Reshaping an antibody interface against SsrA-binding protein

The starting design is an antibody Fv whose two chains, VH and VL, lie across a surface of helices, strands and loops on the target, SsrA-binding protein from Bacteria candidate phyla. All structures and binding outcomes here are computed, not measured.

Target: MKIVAQNKKALFDYEILKKFKAGILLTGAEVKSIRQSKVNLKGSYVTPDKNAMWIENMHVSPYQPNNQKDYNPTRKRKLLLKQKEIEELTKAFHDKGQTIIGLAIEIEGKFIKLEIAIGRGKKKYDKRETIKKRDLDREMRKKI

Starting design: VH: DVQLQESGPSLVKPSQTLSLTCSVTGDFNTKNSWSWIRKFPGNRLEYMGYVNFLGNTRYNPSLKSRISITRDTSKNQYYLDLNSVTTEDTATYYCANRSLDYWGQGTLVTVSA VL: DIVLTQSPATLSVTPGNSVSLSCRASQSIFDQLHWYQQKSHESPRLLIKAAKILESGIPSRFSGSGSGTDFTLSINSVETEDFGMYFCQQDFDSPYTFGGGTKLEIK

Here is the predicted structure of the unmutated complex.
């Protein structure tokens, strides 16, 4: 098993609740690009549509640009998942505070697999309010 | 607890752009998605679209050429622009989260000459 | 687009009686059907999510059933505060859609 892409920023930004492994419906040119690690998961996300899950904003560089002139490197791509997994992910997508993100792309032999996860964004507001409260408390003590 | 509030003009002339703001407070999860929904006279609800935390959008195809949903995450504000309005766009407009379990109070927008 | 058909359009009931509201989807949406209440001059309120799951803070006299294409919201012993509009909504497939609503009114 070889990891060819990781979404390291996602692990910083999200609490990971559950992970899934999915296939990806790819063209032959995209398979070749991914095997050369010419793929980027940063900013990718997964959405339900048409009783399927789709990875969006996953960048796969063109393998032979002259032969792929109408190619969209960030085209949405269908994920290959069991029906029960699609149902679980669809419910999670609609649950408050949850997002489905792409974590890693792995190669095992002939197969390219995408690790995706249900994640919850880490709270930004609490950090700012904690700092503001601590600073206010320090100022109040100085006045005494 | 998340609170949402719509703001904007209550009267818009035909052919103009309807522009609304959704202000979100109490949201500790900065990776949320936010939706716009409208309710027509006669109690018909229409889901208009959403914007995710990355700024990517999904729109109802019936509005695709007229709708724009944008954001300013530093202000925790989310915007609806609906172009080329007609009297048929008269509705109460709501913002909500994507799961539709937190709703704003709604704002009535009347489109008339 | 997935069409949700609610029936009846208006339901008149004496407080204390029980009622059932119907929502039918134009194709299977599994259990991705949600129920909302909207009283006059208020925002919609989520009652039941995923066909059967009672939302926190919603009275237990509300319940949901069904899957696939046929869904029911039941209100056991209707109270005066329950009068208003009821909508079903699906988020199985885009665009998300709402039913036309059922008005629950005092008889």
């Amino acid at each position: 098993m070889k990891i060819v892409a990781q979404n390291k920023k996602a692990l910083f930004d999200y609490e990971i609740l559950k992970k899934f492994k999915a296939g990806i419906l790819l063209t032959g040119a995209e398979v070749k690009s991914i095997r050369q690690s010419k793929v980027n998961l940063k900013g990718s996300y997964v959405t339900p549509d048409k009783n399927a899950m789709w990875i969006e904003n996953m960048h796969v560089s063109p393998y032979q640009p002259n032969n792929q002139k109408d190619y969209n490197p960030t085209r949405k791509r269908k994920l290959l998942l069991k029906q029960k997994e699609i149902e679980e992910l669809t419910k999670a997508f609609h649950d408050k505070g949850q997002t489905i993100i792409g974590l890693a792309i792995e190669i095992e032999g002939k197969f390219i697999k995408l690790e995706i996860a249900i994640g919850r964004g880490k709270k930004k507001y609490d950090k700012r309010e904690t700092i503001k409260k601590r600073d206010l408390d320090r100022e109040m003590r100085k006045k005494i | 607890d998340v609170q949402l509030q719509e703001s904007g003009p209550s009267l818009v002339k035909p052919s103009q752009t309807l522009s609304l703001t959704c202000s979100v407070t109490g949201d500790f999860n900065t990776k949320n998605s936010w939706s716009w929904i409208r309710k027509f006279p006669g109690n018909r609800l229409e889901y208009m679209g959403y914007v995710n935390f990355l700024g990517n959008t999904r729109y109802n195809p019936s509005l695709k050429s007229r709708i724009s949903i944008t954001r300013d995450t530093s202000k925790n504000q989310y915007y609806l622009d609906l172009n080329s309005v007609t009297t048929e766009d008269t509705a109460t407009y709501y913002c909500a989260n994507r799961s539709l379990d937190y709703w704003g109070q709604g704002t009535l927008v009347t489109v008339s000459a | 687009d997935i069409v949700l058909t609610q029936s009846p359009a208006t339901l008149s009931v004496t407080p204390g009686n029980s009622v059932s509201l119907s929502c039918r989807a134009s194709q299977s949406i599994f259990d991705q059907l949600h129920w909302y209440q909207q009283k006059s001059h208020e925002s919609p309120r989520l009652l039941i999510k995923a066909a059967k799951i009672l939302e926190s803070g919603i009275p237990s006299r509300f319940s949901g059933s069904g899957s696939g294409t046929d869904f029911t919201l039941s209100i056991n012993s209707v109270e005066t505060e329950d009068f208003g509009m009821y909508f079903c909504q699906q988020d199985f497939d885009s665009p998300y859609t709402f039913g036309g609503g059922t008005k629950l009114e005092i008889k």

Numbering is sequential along each chain, not a standard antibody scheme. Binder residues carry VH or VL, and unprefixed residues are the target's. VH CDR-H1 and CDR-H2 meet strands bearing Y14 and Y45, while CDR-H3 and VL gather around the helix carrying K91, F93 and H94. Each mutant is built on the reference, the best design so far, and compared with it.

The first substitution, VH N56G, removes a CDR-H2 side chain that rests against Y45 and hydrogen-bonds to it. With this change, the binder is predicted to grip the target better, and the mutant becomes the reference. The glycine only grazes Y45, while VL D93 gains contact with K50. Perhaps the extra room or backbone freedom outweighs the lost bond.

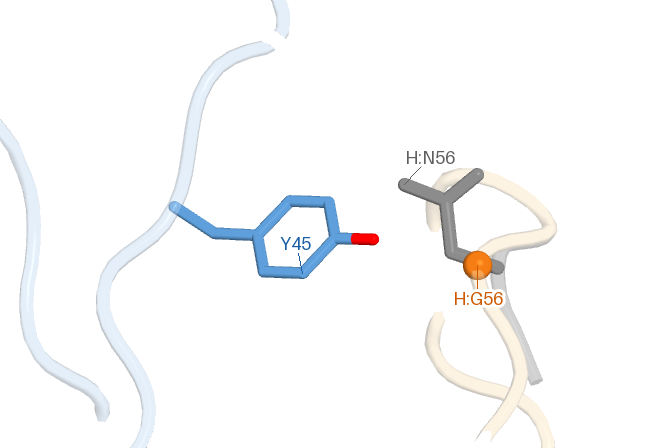
VH N56G beside Y45, with the old side chain gray, the new residue orange and the target blue. These views use one predicted model apiece and draw its polar contacts as dashes; the text counts only contacts that most of the models share.

VH F28Y adds a hydroxyl to a CDR-H1 ring that brushes K123 and K124. With it in place, the modelled binder appears to underperform the reference. The tyrosine lies more fully against K124, so the contacts do not explain the loss.

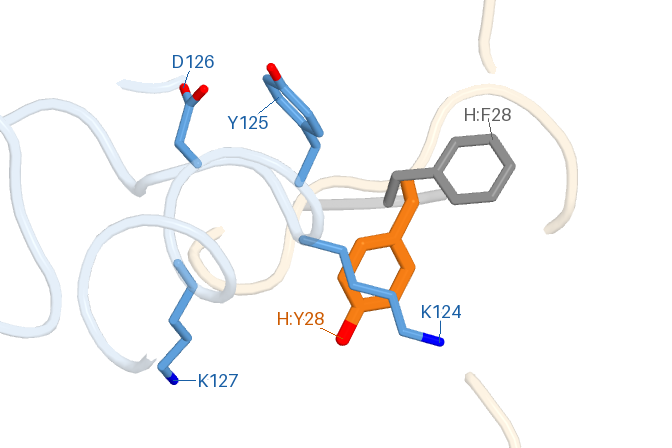
VH F28Y with K124, Y125, D126 and K127.

VL D91S shortens a CDR-L3 residue that touches H94 and hydrogen-bonds to it. This substitution strengthens predicted binding and is carried forward. Serine keeps the contact without the bonds, while VH S99 gains contact and a backbone hydrogen bond with H94, and VH Y50 reaches F93. Removing a charge that is costly to bury may let this helix settle between the chains.

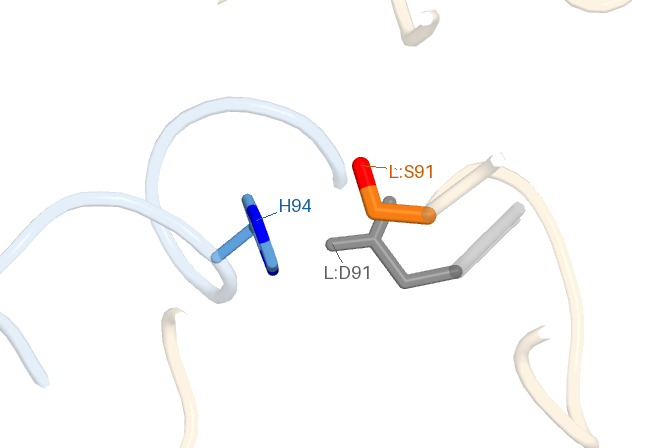
VL D91S next to H94.

The next mutant combines VH Y50S, F53H and S99D, whose original residues touch F93, Y14 and H94 respectively. The expectation is that together they weaken binding greatly. No reliable placement on the target emerges. Losing aromatic surface or putting a charge beside H94 could be responsible, but the effects cannot be separated.

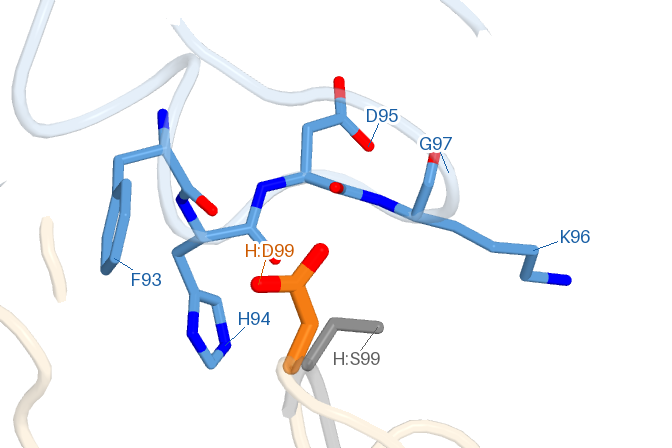
VH S99D, laid onto the earlier design's pose, with target residues F93 to G97.

VL D31Q neutralizes the CDR-L1 partner in a salt bridge with K91. The mutant is predicted to bind worse. Glutamine finds no lasting contact, and VH Y50 and VH R58 lose their links to F93 and the P48 backbone. Lost attraction to a lysine-rich surface is a plausible cause.

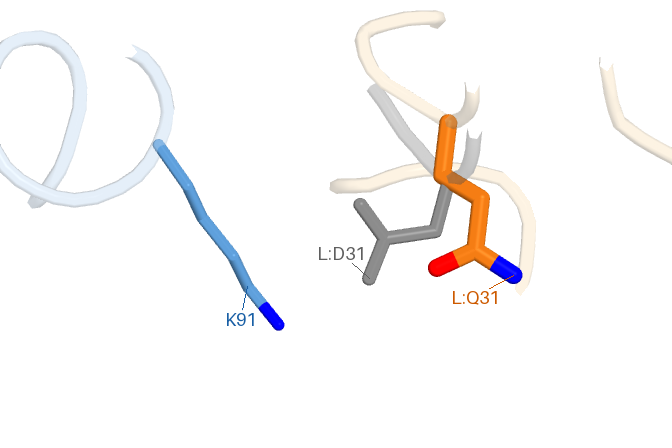
VL D31Q near K91.

VH L54K replaces a CDR-H2 leucine lying against G43 and Y45. It leaves the modelled hold on the target about as it was, and the reference stands. Lysine keeps both contacts, probably because its hydrocarbon stem can stand in for leucine, and VH F53 picks up Y45 and T99.

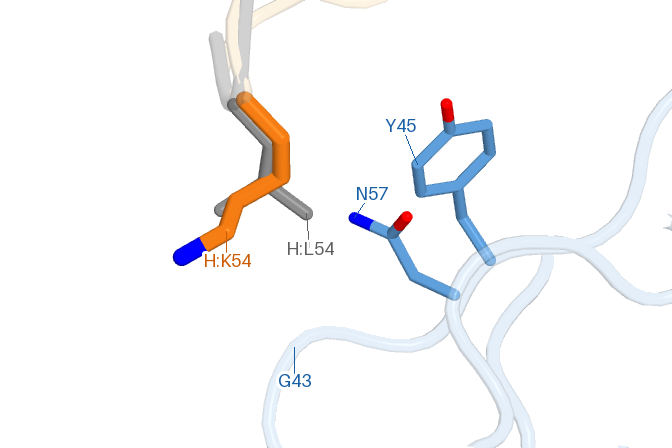
VH L54K with G43, Y45 and N57.

VH D27Q, VH F53L and VL D93Q come together. VH D27 has no stable partner, VH F53 touches Y14, and VL D93 bonds to the K50 backbone near the like-charged D49. With these substitutions, the predicted grip is far worse. The leucine still reaches Y14, but VL Q93 touches K50 without the bond, and the salt bridge from VH K31 to D13 disappears. Removing negative charge may contribute, though no single substitution can be blamed.

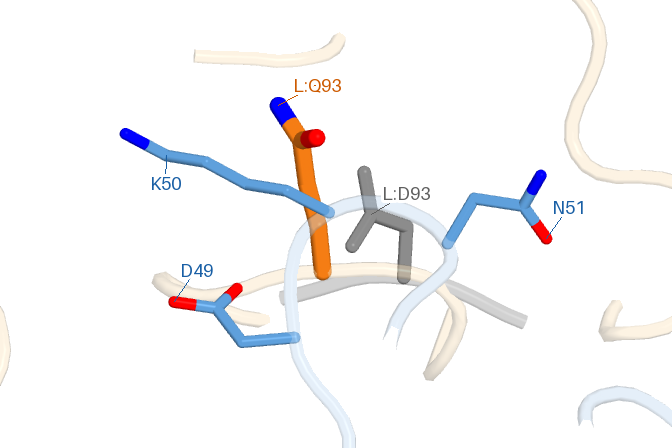
VL D93Q with D49, K50 and N51.

VH D27V alone makes that unpartnered CDR-H1 aspartate hydrophobic. With it in place, the binder appears to match the reference in the prediction, and it is not kept. Valine meets K123 and Y125, and VH Y102 hydrogen-bonds to K96. Such contacts at the rim may be too exposed to add much.

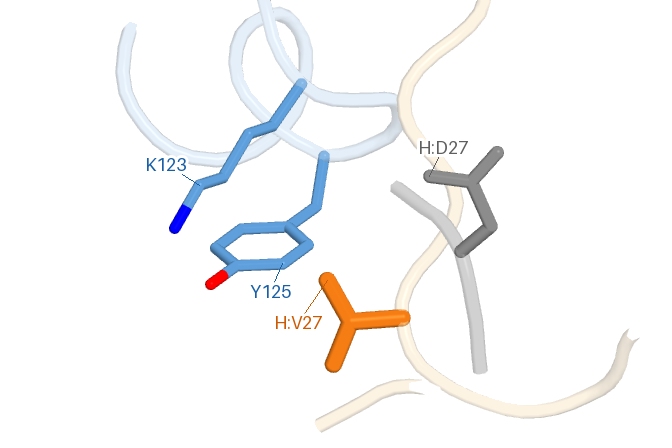
VH D27V with K123 and Y125.

Another mutant joins VH F28I, VH Y50K and VL S94A, at positions that respectively skim K123 and K124, touch F93, and graze D49. The combination sharply weakens computed binding. The model cannot place the binder with confidence. A lysine near the nonpolar F93 is one suspect, but it is never tested alone.

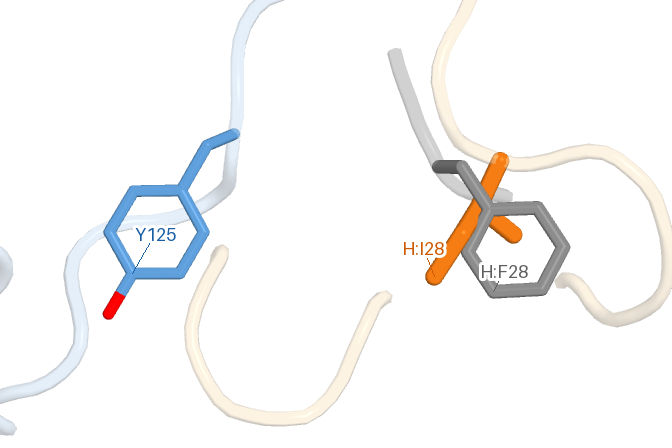
VH F28I near Y125.

VL D31E lengthens the acid that pairs with K91. The expectation is that it leaves binding roughly unchanged, so the reference stays. Glutamate, like glutamine, loses the salt bridge, and VH Y50 again leaves F93. Since only the neutral replacement fares worse, the negative charge may matter more than the particular bridge.

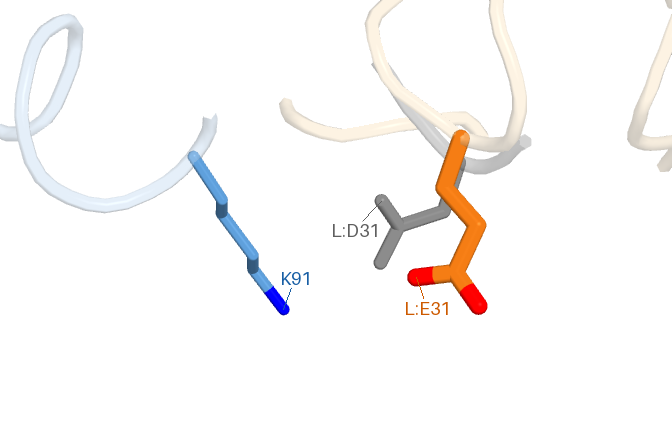
VL D31E near K91.

VH S99L enlarges the CDR-H3 serine that sits against H94 and makes a backbone hydrogen bond with it. This mutant is predicted to bind far worse. No dependable pose is found. As the only change, leucine is responsible, most likely by crowding the space that receives H94.

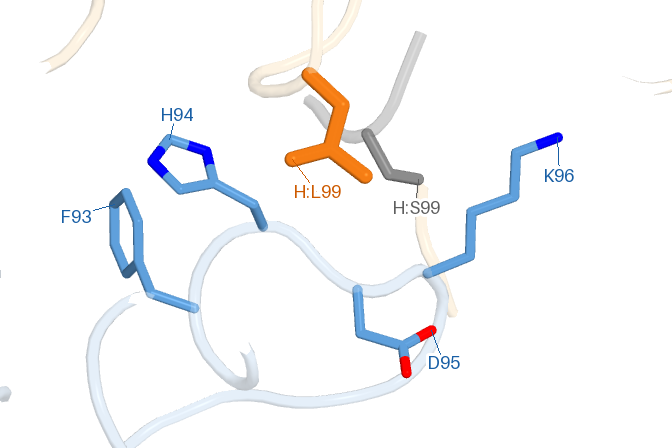
VH S99L with F93, H94, D95 and K96.

VL Q32W, K49Q and D93W alter residues that respectively touch K91, skim D95 from the framework, and bond to the K50 backbone. Together they leave the modelled hold far looser. VL W32 spreads over T90, K91 and H94, and VL W93 over K50 and N51, but VH S99 loses its bond to H94 and VH K31 its bridge to D13. The bulky rings may displace the binder, although VL K49Q, now without a partner, could share the blame.

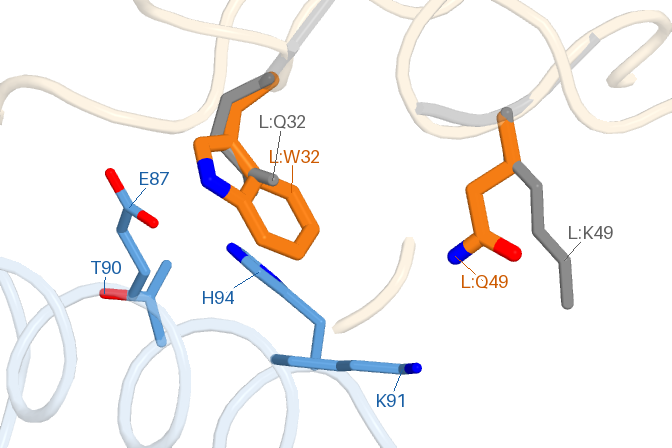
VL Q32W and K49Q, with the old binder laid onto the new pose, near E87, T90, K91 and H94.

VL F30Y adds a hydroxyl to the CDR-L1 ring resting on E87. With it, the predicted grip is about the same, and the reference is retained. Tyrosine keeps the contact and hydrogen-bonds to E87, perhaps merely replacing a bond to water.

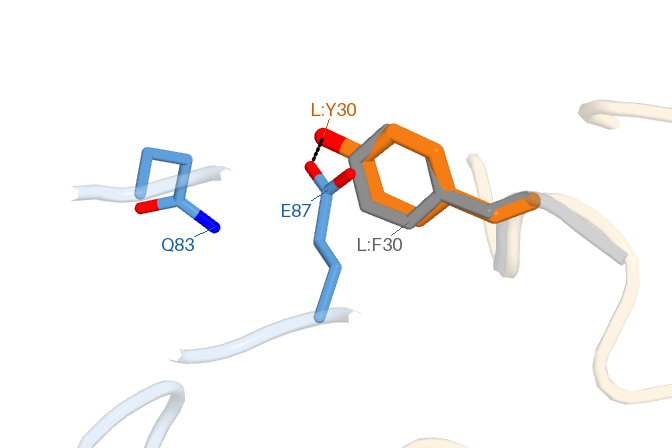
VL F30Y with Q83 and E87.

VH N29S and N32D are combined with VH L54K. Both CDR-H1 asparagines graze G97, the first also G121, and the leucine touches G43 and Y45. With these in place, the modelled binder appears to outbind the reference, and all are carried forward. VH S29 fits against G121 and bonds to the K122 backbone, VH D27 gains a salt bridge to K123, and VH N52 meets Y45. VH D32 still only skims G97. Because VH L54K was neutral alone, the CDR-H1 pair is the likelier source, perhaps through a closer fit and added negative charge beside the lysines.

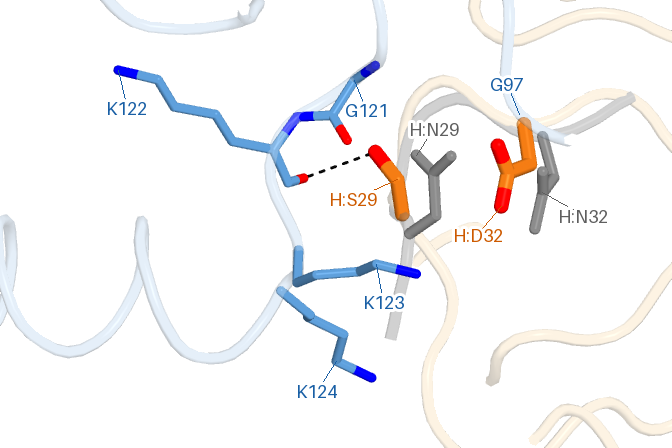
VH N29S and N32D with G97 and target residues G121 to K124.

VL F92Y modifies a CDR-L3 ring in faint contact with N51 and T90. The mutant is predicted to bind about as well, and is not adopted. A hydrogen bond to N51 appears while the bridge from VH D27 to K123 goes, and the two may offset each other.

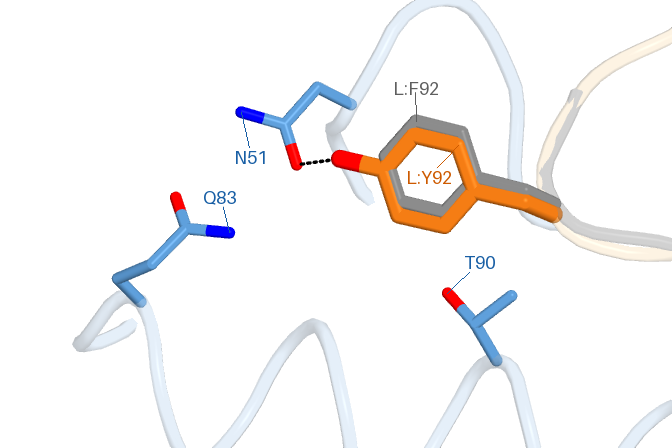
VL F92Y with N51, Q83 and T90.

The best design overall carries VH N29S, N32D, L54K and N56G with VL D91S. It is predicted to bind far better than the start, with a confidently modelled interface.

Final design: VH: DVQLQESGPSLVKPSQTLSLTCSVTGDFSTKDSWSWIRKFPGNRLEYMGYVNFKGGTRYNPSLKSRISITRDTSKNQYYLDLNSVTTEDTATYYCANRSLDYWGQGTLVTVSA VL: DIVLTQSPATLSVTPGNSVSLSCRASQSIFDQLHWYQQKSHESPRLLIKAAKILESGIPSRFSGSGSGTDFTLSINSVETEDFGMYFCQQSFDSPYTFGGGTKLEIK

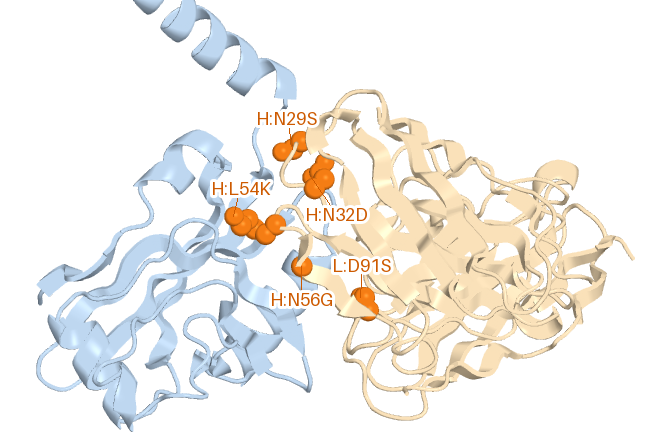
The final complex, with the target pale blue, the binder pale orange and side chains that differ from the start as orange spheres.

The predictions favor a binder that leaves room for H94, with small, neutral serines at VL 91 and VH 99, VL Y96 alongside, and VH R98 bonding to the F93 and Q98 backbones. Around Y45, they favor glycine at VH 56 and accept leucine or lysine at VH 54. In CDR-H1, they prefer phenylalanine to tyrosine at VH 28, and favor VH S29 and VH D32 as introduced together.

Complementary charges surround this center in the final model: VL D31 faces K91, VL E55 faces K96 and VH D27 faces K123, while VH K31, VH R58 and VL K49 meet D13, E56 and D95. The predictions argue against bulk at VH 99, neutralizing VL 31, and the combinations that replace VH Y50 or VL D93. Extra hydrogen bonds at the rim bring little predicted gain.